# Mutating a nanobody against a Lachnospiraceae EndoU nuclease domain-containing protein

A surface that mixes acidic, basic and hydrophobic patches requires a binder to cover nonpolar side chains without burying charges unpaired. The site on this target, a bacterial EndoU nuclease domain-containing protein from Lachnospiraceae, posed that problem to a nanobody (VHH).

Target sequence: MQAQDFSPEGAGMSSGDLNWDKVVSKKGETRIDHVNRHSTPNPQRTTHGVFNGNPQDIINQAWKNKGNVVPIDDGMGGKIYNIPYKNAGYESGSINAGAKMDYITIIVVDGTNDVIAAFPSFGDYVK

Starting nanobody: QVQLVESGGGLVQPGRSLRLSCAASGYTSGIYEMAWYRQAPGKQRELVASIFADDTTRYADSVKGRFTISRDNGKNTVYLQMNSLKPEDTAVYYCNVNVGKYWGQGTQVTVSS

Predicted starting complex, target first:
Amino acid sequence: MQAQDFSPEGAGMSSGDLNWDKVVSKKGETRIDHVNRHSTPNPQRTTHGVFNGNPQDIINQAWKNKGNVVPIDDGMGGKIYNIPYKNAGYESGSINAGAKMDYITIIVVDGTNDVIAAFPSFGDYVK
Amino acid sequence: QVQLVESGGGLVQPGRSLRLSCAASGYTSGIYEMAWYRQAPGKQRELVASIFADDTTRYADSVKGRFTISRDNGKNTVYLQMNSLKPEDTAVYYCNVNVGKYWGQGTQVTVSS
């Protein structure tokens, strides 16, 4: 009997690289295209985080280093990971314009590493 | 403090349409996802549709192709266009922000001949 697992609930499902190619729009737009919207400010929105660097690189690094973050079930086949990431980005939307964001939120298809969405956040995307 | 106000519910015949609206106000932190849930009598509350701040949308299989979630870019208002309504869509519909963090009071949708 093996008792080497200290956090078994996510270990096997959280290993491996994110898959950026599985969720595509009707017109073939990838999740990379969607997360790149967070490369530029959008003050027309109430909430719009902007990455302090290349979105895909930061998101992949956050995923690799997520540790024992417990995901939130979104009730529709998605898992939400709120991953601490110092100076991940800033708020460009109108609510808290300019505020520092120290989290990366990543949503994947449950049971997979298929990216649905990812963006910098304040880490308050939980109940 | 965040307040969510739903509107647009009503009694309609099968095959007709309704459009629900939810206006959010009073927020002091990020709004990353807005959603519609519903609860029919004797059933558990279920997620119907959600829209993320980057406009990514998700739908329950039971409503896919019939319902459309959208939002107003300059306001925190989310809409649910419900087409081809069926008696099985009868429920109280609730607006939600950030996966259960904030809830509206609900608006009744009744589909009956």
């Amino acid at each position: 009997m093996q008792a080497q697992d200290f956090s078994p609930e996510g270990a096997g499902m959280s290993s491996g690289d994110l898959n950026w190619d599985k969720v595509v729009s009707k017109k073939g737009e990838t999740r990379i295209d969607h997360v790149n919207r967070h490369s530029t400010p959008n003050p027309q929105r109430t909430t719009h985080g902007v990455f302090n660097g290349n979105p895909q690189d930061i998101i992949n690094q956050a995923w690799k280093n997520k540790g024992n973050v417990v995901p939130i079930d979104d009730g529709m086949g998605g898992k939400i990971y709120n991953i601490p990431y110092k100076n991940a980005g800033y708020e460009s939307g109108s609510i808290n314009a300019g505020a520092k964001m120290d989290y990366i939120t990543i949503i994947v298809v449950d049971g997979t590493n298929d990216v649905i969405a990812a963006f910098p956040s304040f880490g308050d995307y939980v109940k | 403090q965040v307040q969510l106000v739903e509107s647009g519910g009503g009694l309609v015949q099968p095959g007709r349409s309704l459009r629900l609206s939810c206006a959010a106000s009073g927020y002091t932190s990020g709004i990353y996802e807005m959603a519609w849930y519903r609860q029919a009598p004797g059933k558990q509350r279920e997620l119907v549709a959600s829209i993320f701040a980057d406009d990514t949308t998700r739908y329950a299989d039971s409503v896919k192709g019939r319902f459309t979630i959208s939002r107003d870019n300059g306001k925190n208002t989310v809409y649910l266009q419900m087409n081809s309504l069926k008696p099985e869509d009868t429920a109280v519909y609730y607006c939600n922000v950030n996966v259960g963090k904030y809830w509206g009071q609900g608006t009744q949708v009744t589909v009956s001949s």

Residues are numbered sequentially along each chain, not by an antibody scheme. Initially, the binder's CDR1 and CDR3 met the target loop carrying Asp124 and Tyr125, while CDR2 reached target Arg45, Asp74 and the strand residues Ile107 and Ile116. All structures and binding effects were computational predictions; none was measured. Each variant was made from the best design so far, termed the current lead.

## S29Y

S29Y left the binder's predicted hold on the target about as it was. In CDR1, Ser29 had hydrogen-bonded to target Asp124, whereas tyrosine packed against that residue. The exchange appeared roughly even and was not kept.

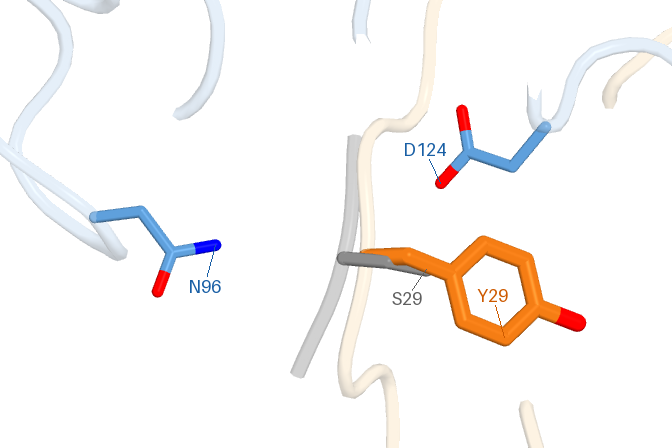
S29Y near target Asn96 and Asp124, with the old side chain gray, the new one orange and target residues blue. Only one of the repeated predictions is pictured each time, with dashes for its possible hydrogen bonds; the text goes by what most predictions agree on, which may be fewer bonds.

## Y27V/T56W

With Y27V/T56W in place, predicted binding fell. CDR1 position 27 only grazed target Ile95 with either side chain. In CDR2, tryptophan replaced Thr56's hydrogen bond to target Arg31 with packing against Ile116. Binder Arg58 lost its own contact with Ile116 and its bond to the target's Met76 backbone, suggesting competition from the indole. Both mutations were dropped.

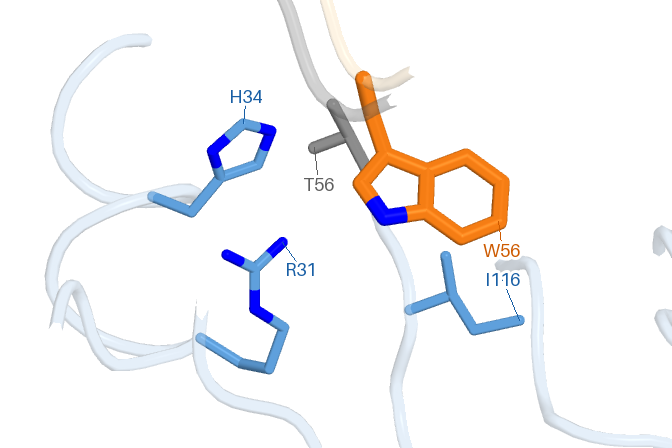
T56W beside target Arg31, His34 and Ile116.

## A53W

Computed binding after A53W was reduced, and the mutation was discarded. This CDR2 position kept its backbone hydrogen bond to target Arg45 and added packing against Thr47. However, binder Arg58 and Lys101 lost hydrogen bonds to the target backbone, so accommodating the rigid ring may have shifted the wider interface.

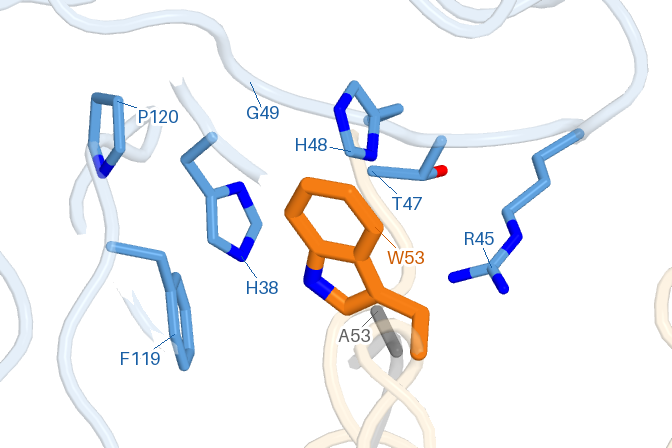
A53W among target residues including Arg45, Thr47 and Phe119.

## E33D/D55V/R58T

Swapped into the current lead, E33D/D55V/R58T severely impaired predicted binding, and no reliable pose emerged. CDR1 Glu33 had hydrogen-bonded to target Tyr125, while CDR2 Asp55 and Arg58 had formed salt bridges with target Arg45 and Asp74, respectively. Lost charge pairing was a plausible cause, although the mutations were not separated. None was retained.

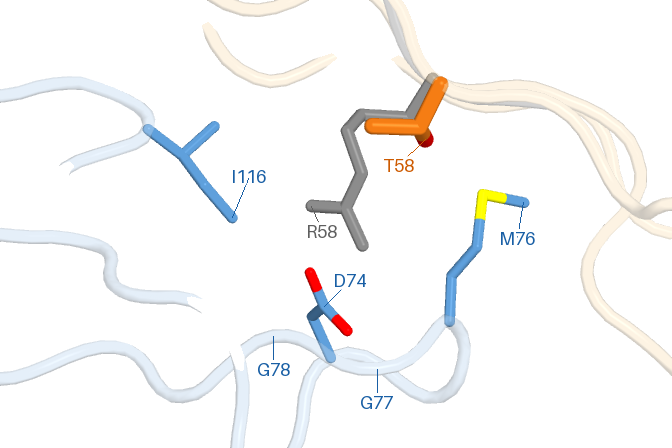
R58T laid onto the earlier design's pose, near target Asp74, Met76 and Ile116.

## K101Y

K101Y left the modelled hold far looser and was rejected. Lys101 in CDR3 had engaged target Asp124 through a salt bridge and a hydrogen bond to its backbone. With neutral tyrosine, the binder could not be placed confidently, suggesting that positive charge mattered beside this loop.

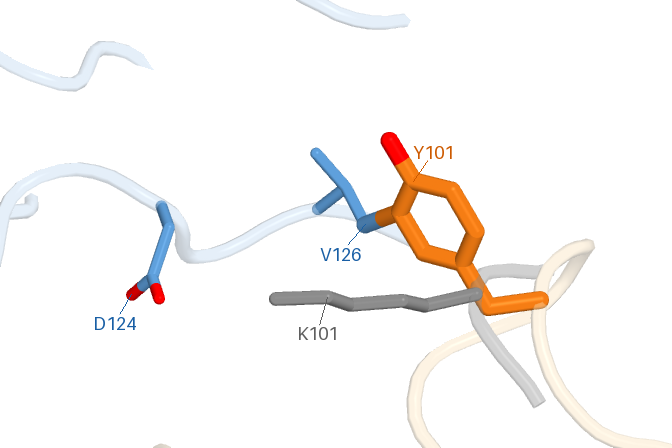
K101Y beside target Asp124 and Val126.

## D54S/T56D/K101W

With D54S/T56D/K101W in place, predicted binding fell steeply, and the current lead stood. In CDR2, the Asp54 backbone had bonded to target Arg37, and Thr56 to target Arg31. The variant's contacts were uncertain. It again removed the binder lysine paired with target Asp124, although the CDR2 mutations may also have contributed.

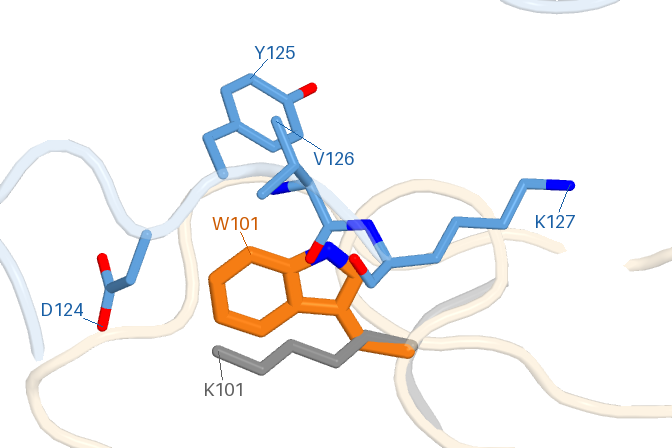
K101W superimposed on the earlier pose, near target Asp124, Tyr125 and Lys127.

## F52G

Computed binding after F52G was greatly reduced, with no dependable binding geometry, so phenylalanine stayed. This CDR2 ring had rested against Ile107 on a target strand. Glycine has no side chain and increases backbone flexibility, so it probably uncovered hydrophobic surface and may have loosened the loop.

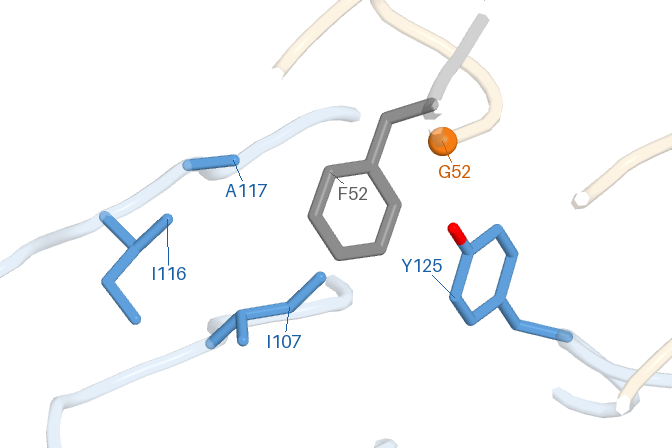
F52G facing target Ile107, Ile116, Ala117 and Tyr125.

## G30R/Y32W/K101S

Introduced into the current lead, G30R/Y32W/K101S strongly impaired predicted binding and was set aside. In CDR1, Gly30 had made only glancing contact, but Tyr32 had packed among target Thr47, Phe119, Ser121 and Tyr125 and bonded to Asp124 and the Phe122 backbone. Losing that tyrosine's hydroxyl or binder Lys101's charge could have been costly, but the pose was unresolved and no cause was isolated.

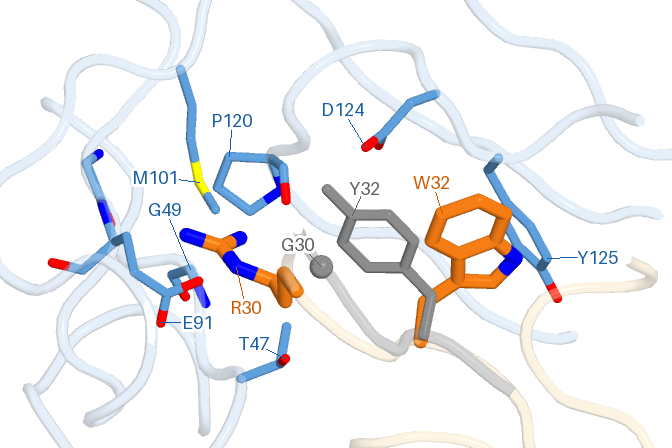
Y32W and G30R overlaid on the earlier pose, with target Thr47, Glu91, Asp124 and Tyr125.

## G30R/M34I/A53R

G30R/M34I/A53R made the predicted hold far tighter, and this variant became the current lead. CDR1 Arg30 formed a salt bridge with target Asp124 and packed against Phe122. CDR2 Arg53 paired with target Glu91, lay against Thr47 and Phe119, and moved its backbone hydrogen bond from Arg45 to Thr47. Binder position 34 made no persistent target contact before or after.

Arginine offers both a long packing surface and a terminal positive charge, which plausibly suited these mixed acidic and aromatic patches and outweighed hydrogen bonds lost elsewhere in CDR1. The gain could be assigned only to the combination.

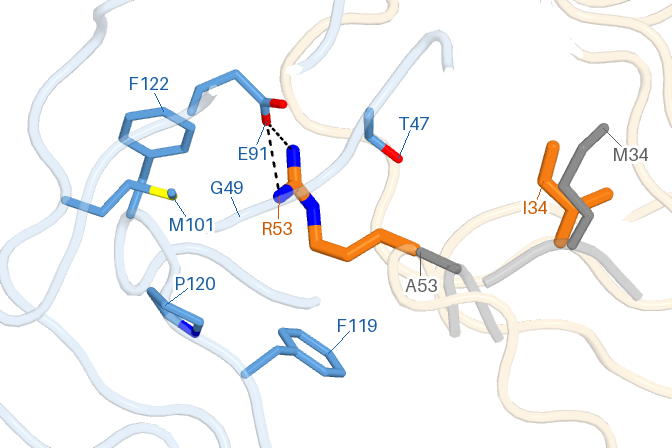
A53R and M34I, shown with target Thr47, Glu91, Phe119 and Phe122.

## D54S

With D54S in place, predicted binding fell sharply, and aspartate was retained. In the current lead, CDR2 Asp54 bonded to target His34 through both backbone and side chain, and packed against His38 and Phe119. The variant gave no trustworthy pose; short, neutral serine probably could not replace the carboxylate beside these helical histidines.

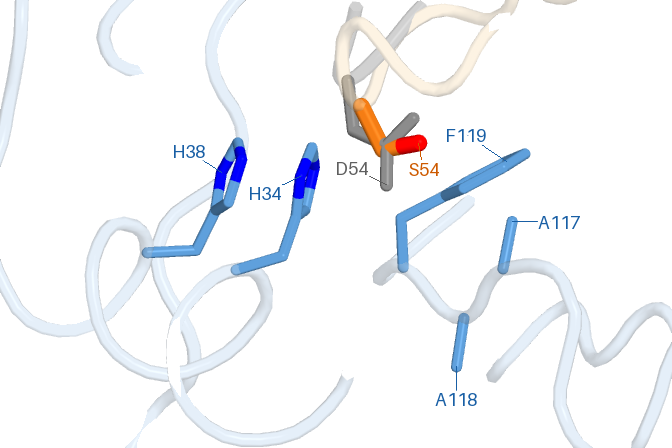
D54S placed on the earlier pose, beside target His34, His38 and Phe119.

## E33L/R58Y

Modelled binding after E33L/R58Y was much reduced, and the pair was rejected. Leucine could not reproduce binder Glu33's hydrogen bond to target Tyr125, nor tyrosine binder Arg58's salt bridge to target Asp74. The variant had no reliable placement and did not reveal which loss mattered.

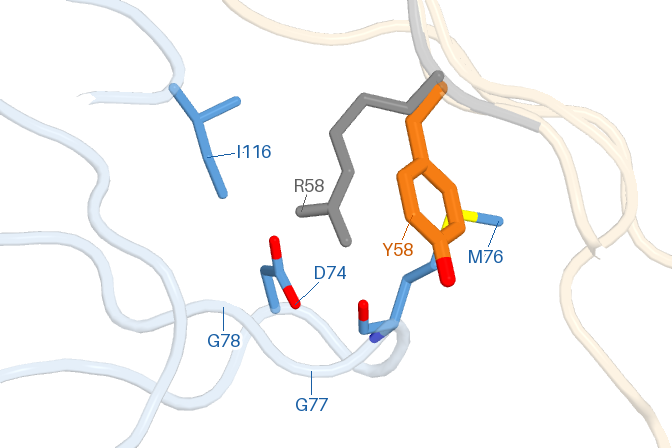
R58Y laid onto the earlier pose, near target Asp74, Met76 and Ile116.

## V99Q

Swapped into the current lead, V99Q severely impaired predicted binding and was not kept. CDR3 Val99 had packed against target Asp74 and Tyr125. Longer, polar glutamine may have fitted poorly there, although the pose was too uncertain to show how.

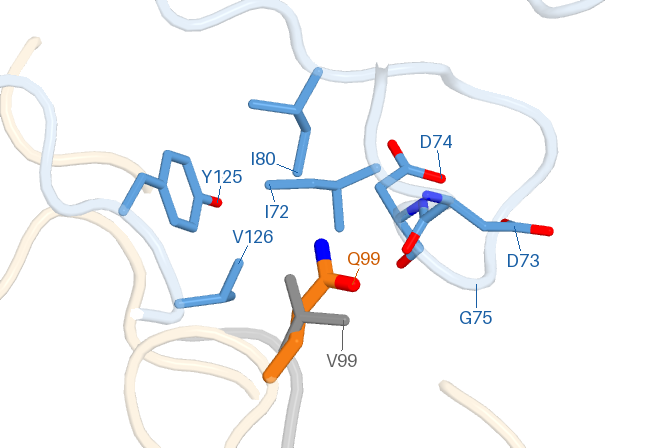
V99Q superimposed on the earlier pose, among target Ile72, Asp74, Ile80 and Tyr125.

## Y32N/D54A/R58N

Y32N/D54A/R58N left the computed hold far looser, with no well-defined complex, and was discarded. It removed the CDR1 ring beside target Tyr125, the CDR2 carboxylate at target His34 and the CDR2 charge facing target Asp74. Any of these losses could have contributed.

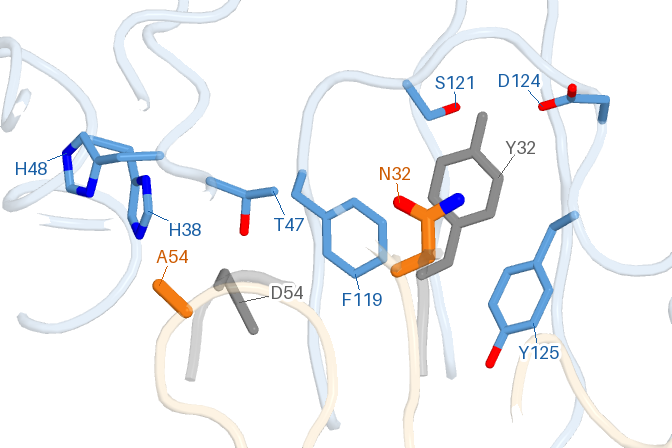
Y32N and D54A overlaid on the earlier pose, with target His38, Phe119, Asp124 and Tyr125.

## G100K

With G100K in place, predicted binding rose, and the mutation was carried forward. CDR3 Gly100 had made no lasting target contact, and lysine only brushed target Lys127, so direct contacts did not explain the gain. Altered loop conformation or longer-range attraction to target Asp124 remained possibilities.

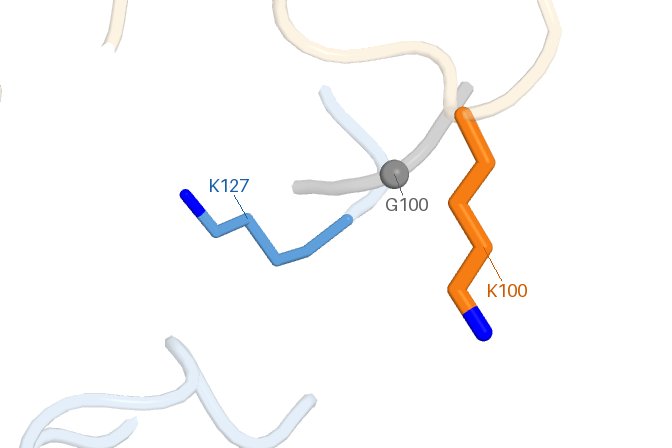
G100K near target Lys127.

## D54E/R58S/Y59W

Predicted binding after D54E/R58S/Y59W was greatly reduced, and the current lead was unchanged. These CDR2 mutations lengthened the acid facing target His34, removed the arginine engaging target Asp74, Met76 and Ile116, and enlarged a residue that scarcely reached Met76. No convincing pose emerged, and their separate effects were unknown.

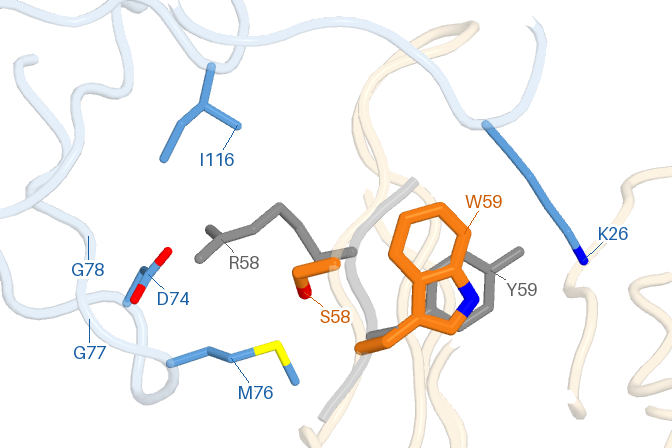
R58S and Y59W placed on the earlier pose, near target Lys26, Asp74, Met76 and Ile116.

## F52I/N98L

Introduced into the current lead, F52I/N98L strongly impaired computed binding and was dropped. CDR2 Phe52 had contacted target Ile107, Phe119 and Tyr125, and CDR3 Asn98 also lay against Tyr125. The new contacts could not be established, but hydrophobicity alone was apparently insufficient at one or both positions.

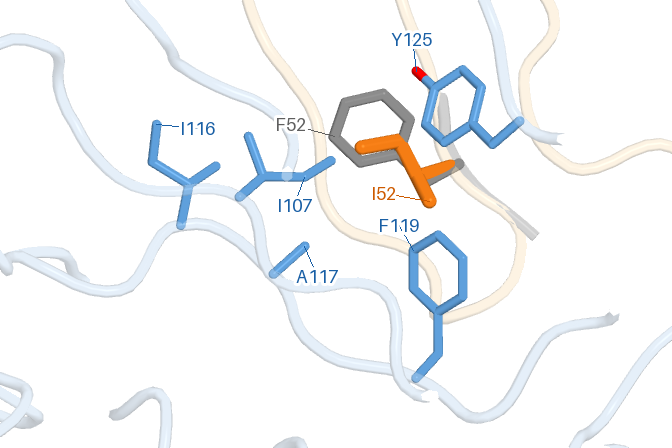
F52I laid onto the earlier pose, facing target Ile107, Phe119 and Tyr125.

## E33L/Y59N

E33L/Y59N left the predicted hold tighter, and both mutations were kept. CDR1 Glu33 had bonded to target Tyr125 and paired with Lys127, whereas leucine merely grazed target Ile80. CDR2 position 59 remained at the fringe of target Met76. Binder Tyr32 gained packing against Ile80, and binder Arg30 traded its salt bridge with target Asp124 for a bond to that residue's backbone.

The benefit may have come from this CDR1 rearrangement, though neither mutation was isolated. Tolerance of Leu33 here pointed to R58Y as the likelier liability in E33L/R58Y.

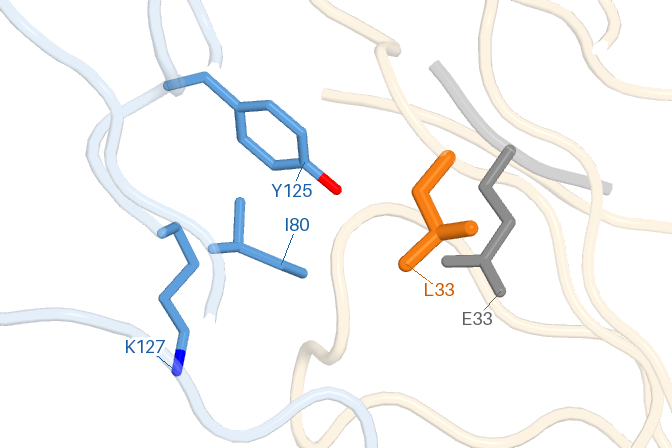
E33L with target Ile80, Tyr125 and Lys127.

## Final design and preferences of the site

The best design carried G30R/E33L/M34I/A53R/Y59N/G100K. It was predicted to bind far better than the starting nanobody, with a confidently modelled interface.

Final sequence: QVQLVESGGGLVQPGRSLRLSCAASGYTSRIYLIAWYRQAPGKQRELVASIFRDDTTRNADSVKGRFTISRDNGKNTVYLQMNSLKPEDTAVYYCNVNVKKYWGQGTQVTVSS

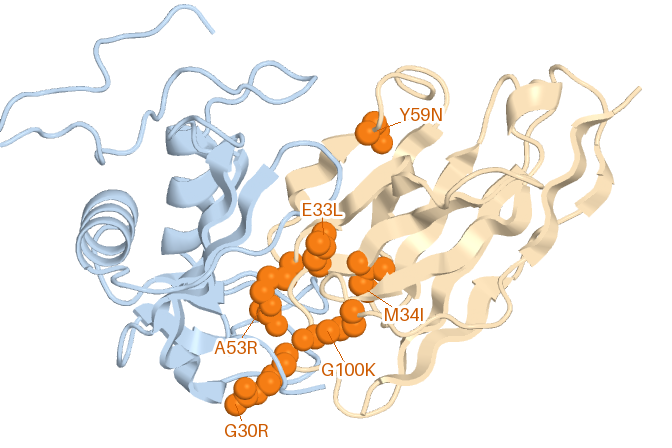
The final complex, with the target pale blue, the binder pale orange and side chains differing from the start as orange spheres.

The predictions favored aromatic packing surrounded by matched polar groups. Binder Tyr32 and Phe52 covered target Ile80 and Phe119, with Tyr32 also bonding to target Asn82 and Asp124, while compact, nonpolar binder Val99 met target Ile72. In CDR2, long cationic Arg53 and Arg58 paired with target Glu91 and Asp74, and acidic Asp54 and Asp55 engaged target His34 and Arg45. The target's Asp124 loop favored basic neighbors: binder Arg30 bonded to its backbone, and binder Lys100 ultimately supplied the salt bridge first made by Lys101.

Single mutations argued against glycine at binder position 52, tryptophan at 53, serine at 54, glutamine at 99 and tyrosine at 101. Every variant replacing Arg58 also fared far worse, though always alongside other mutations. Overall, the predictions favored preserving the aromatic and charged anchors while adding flexible, positively charged side chains near the target's acids.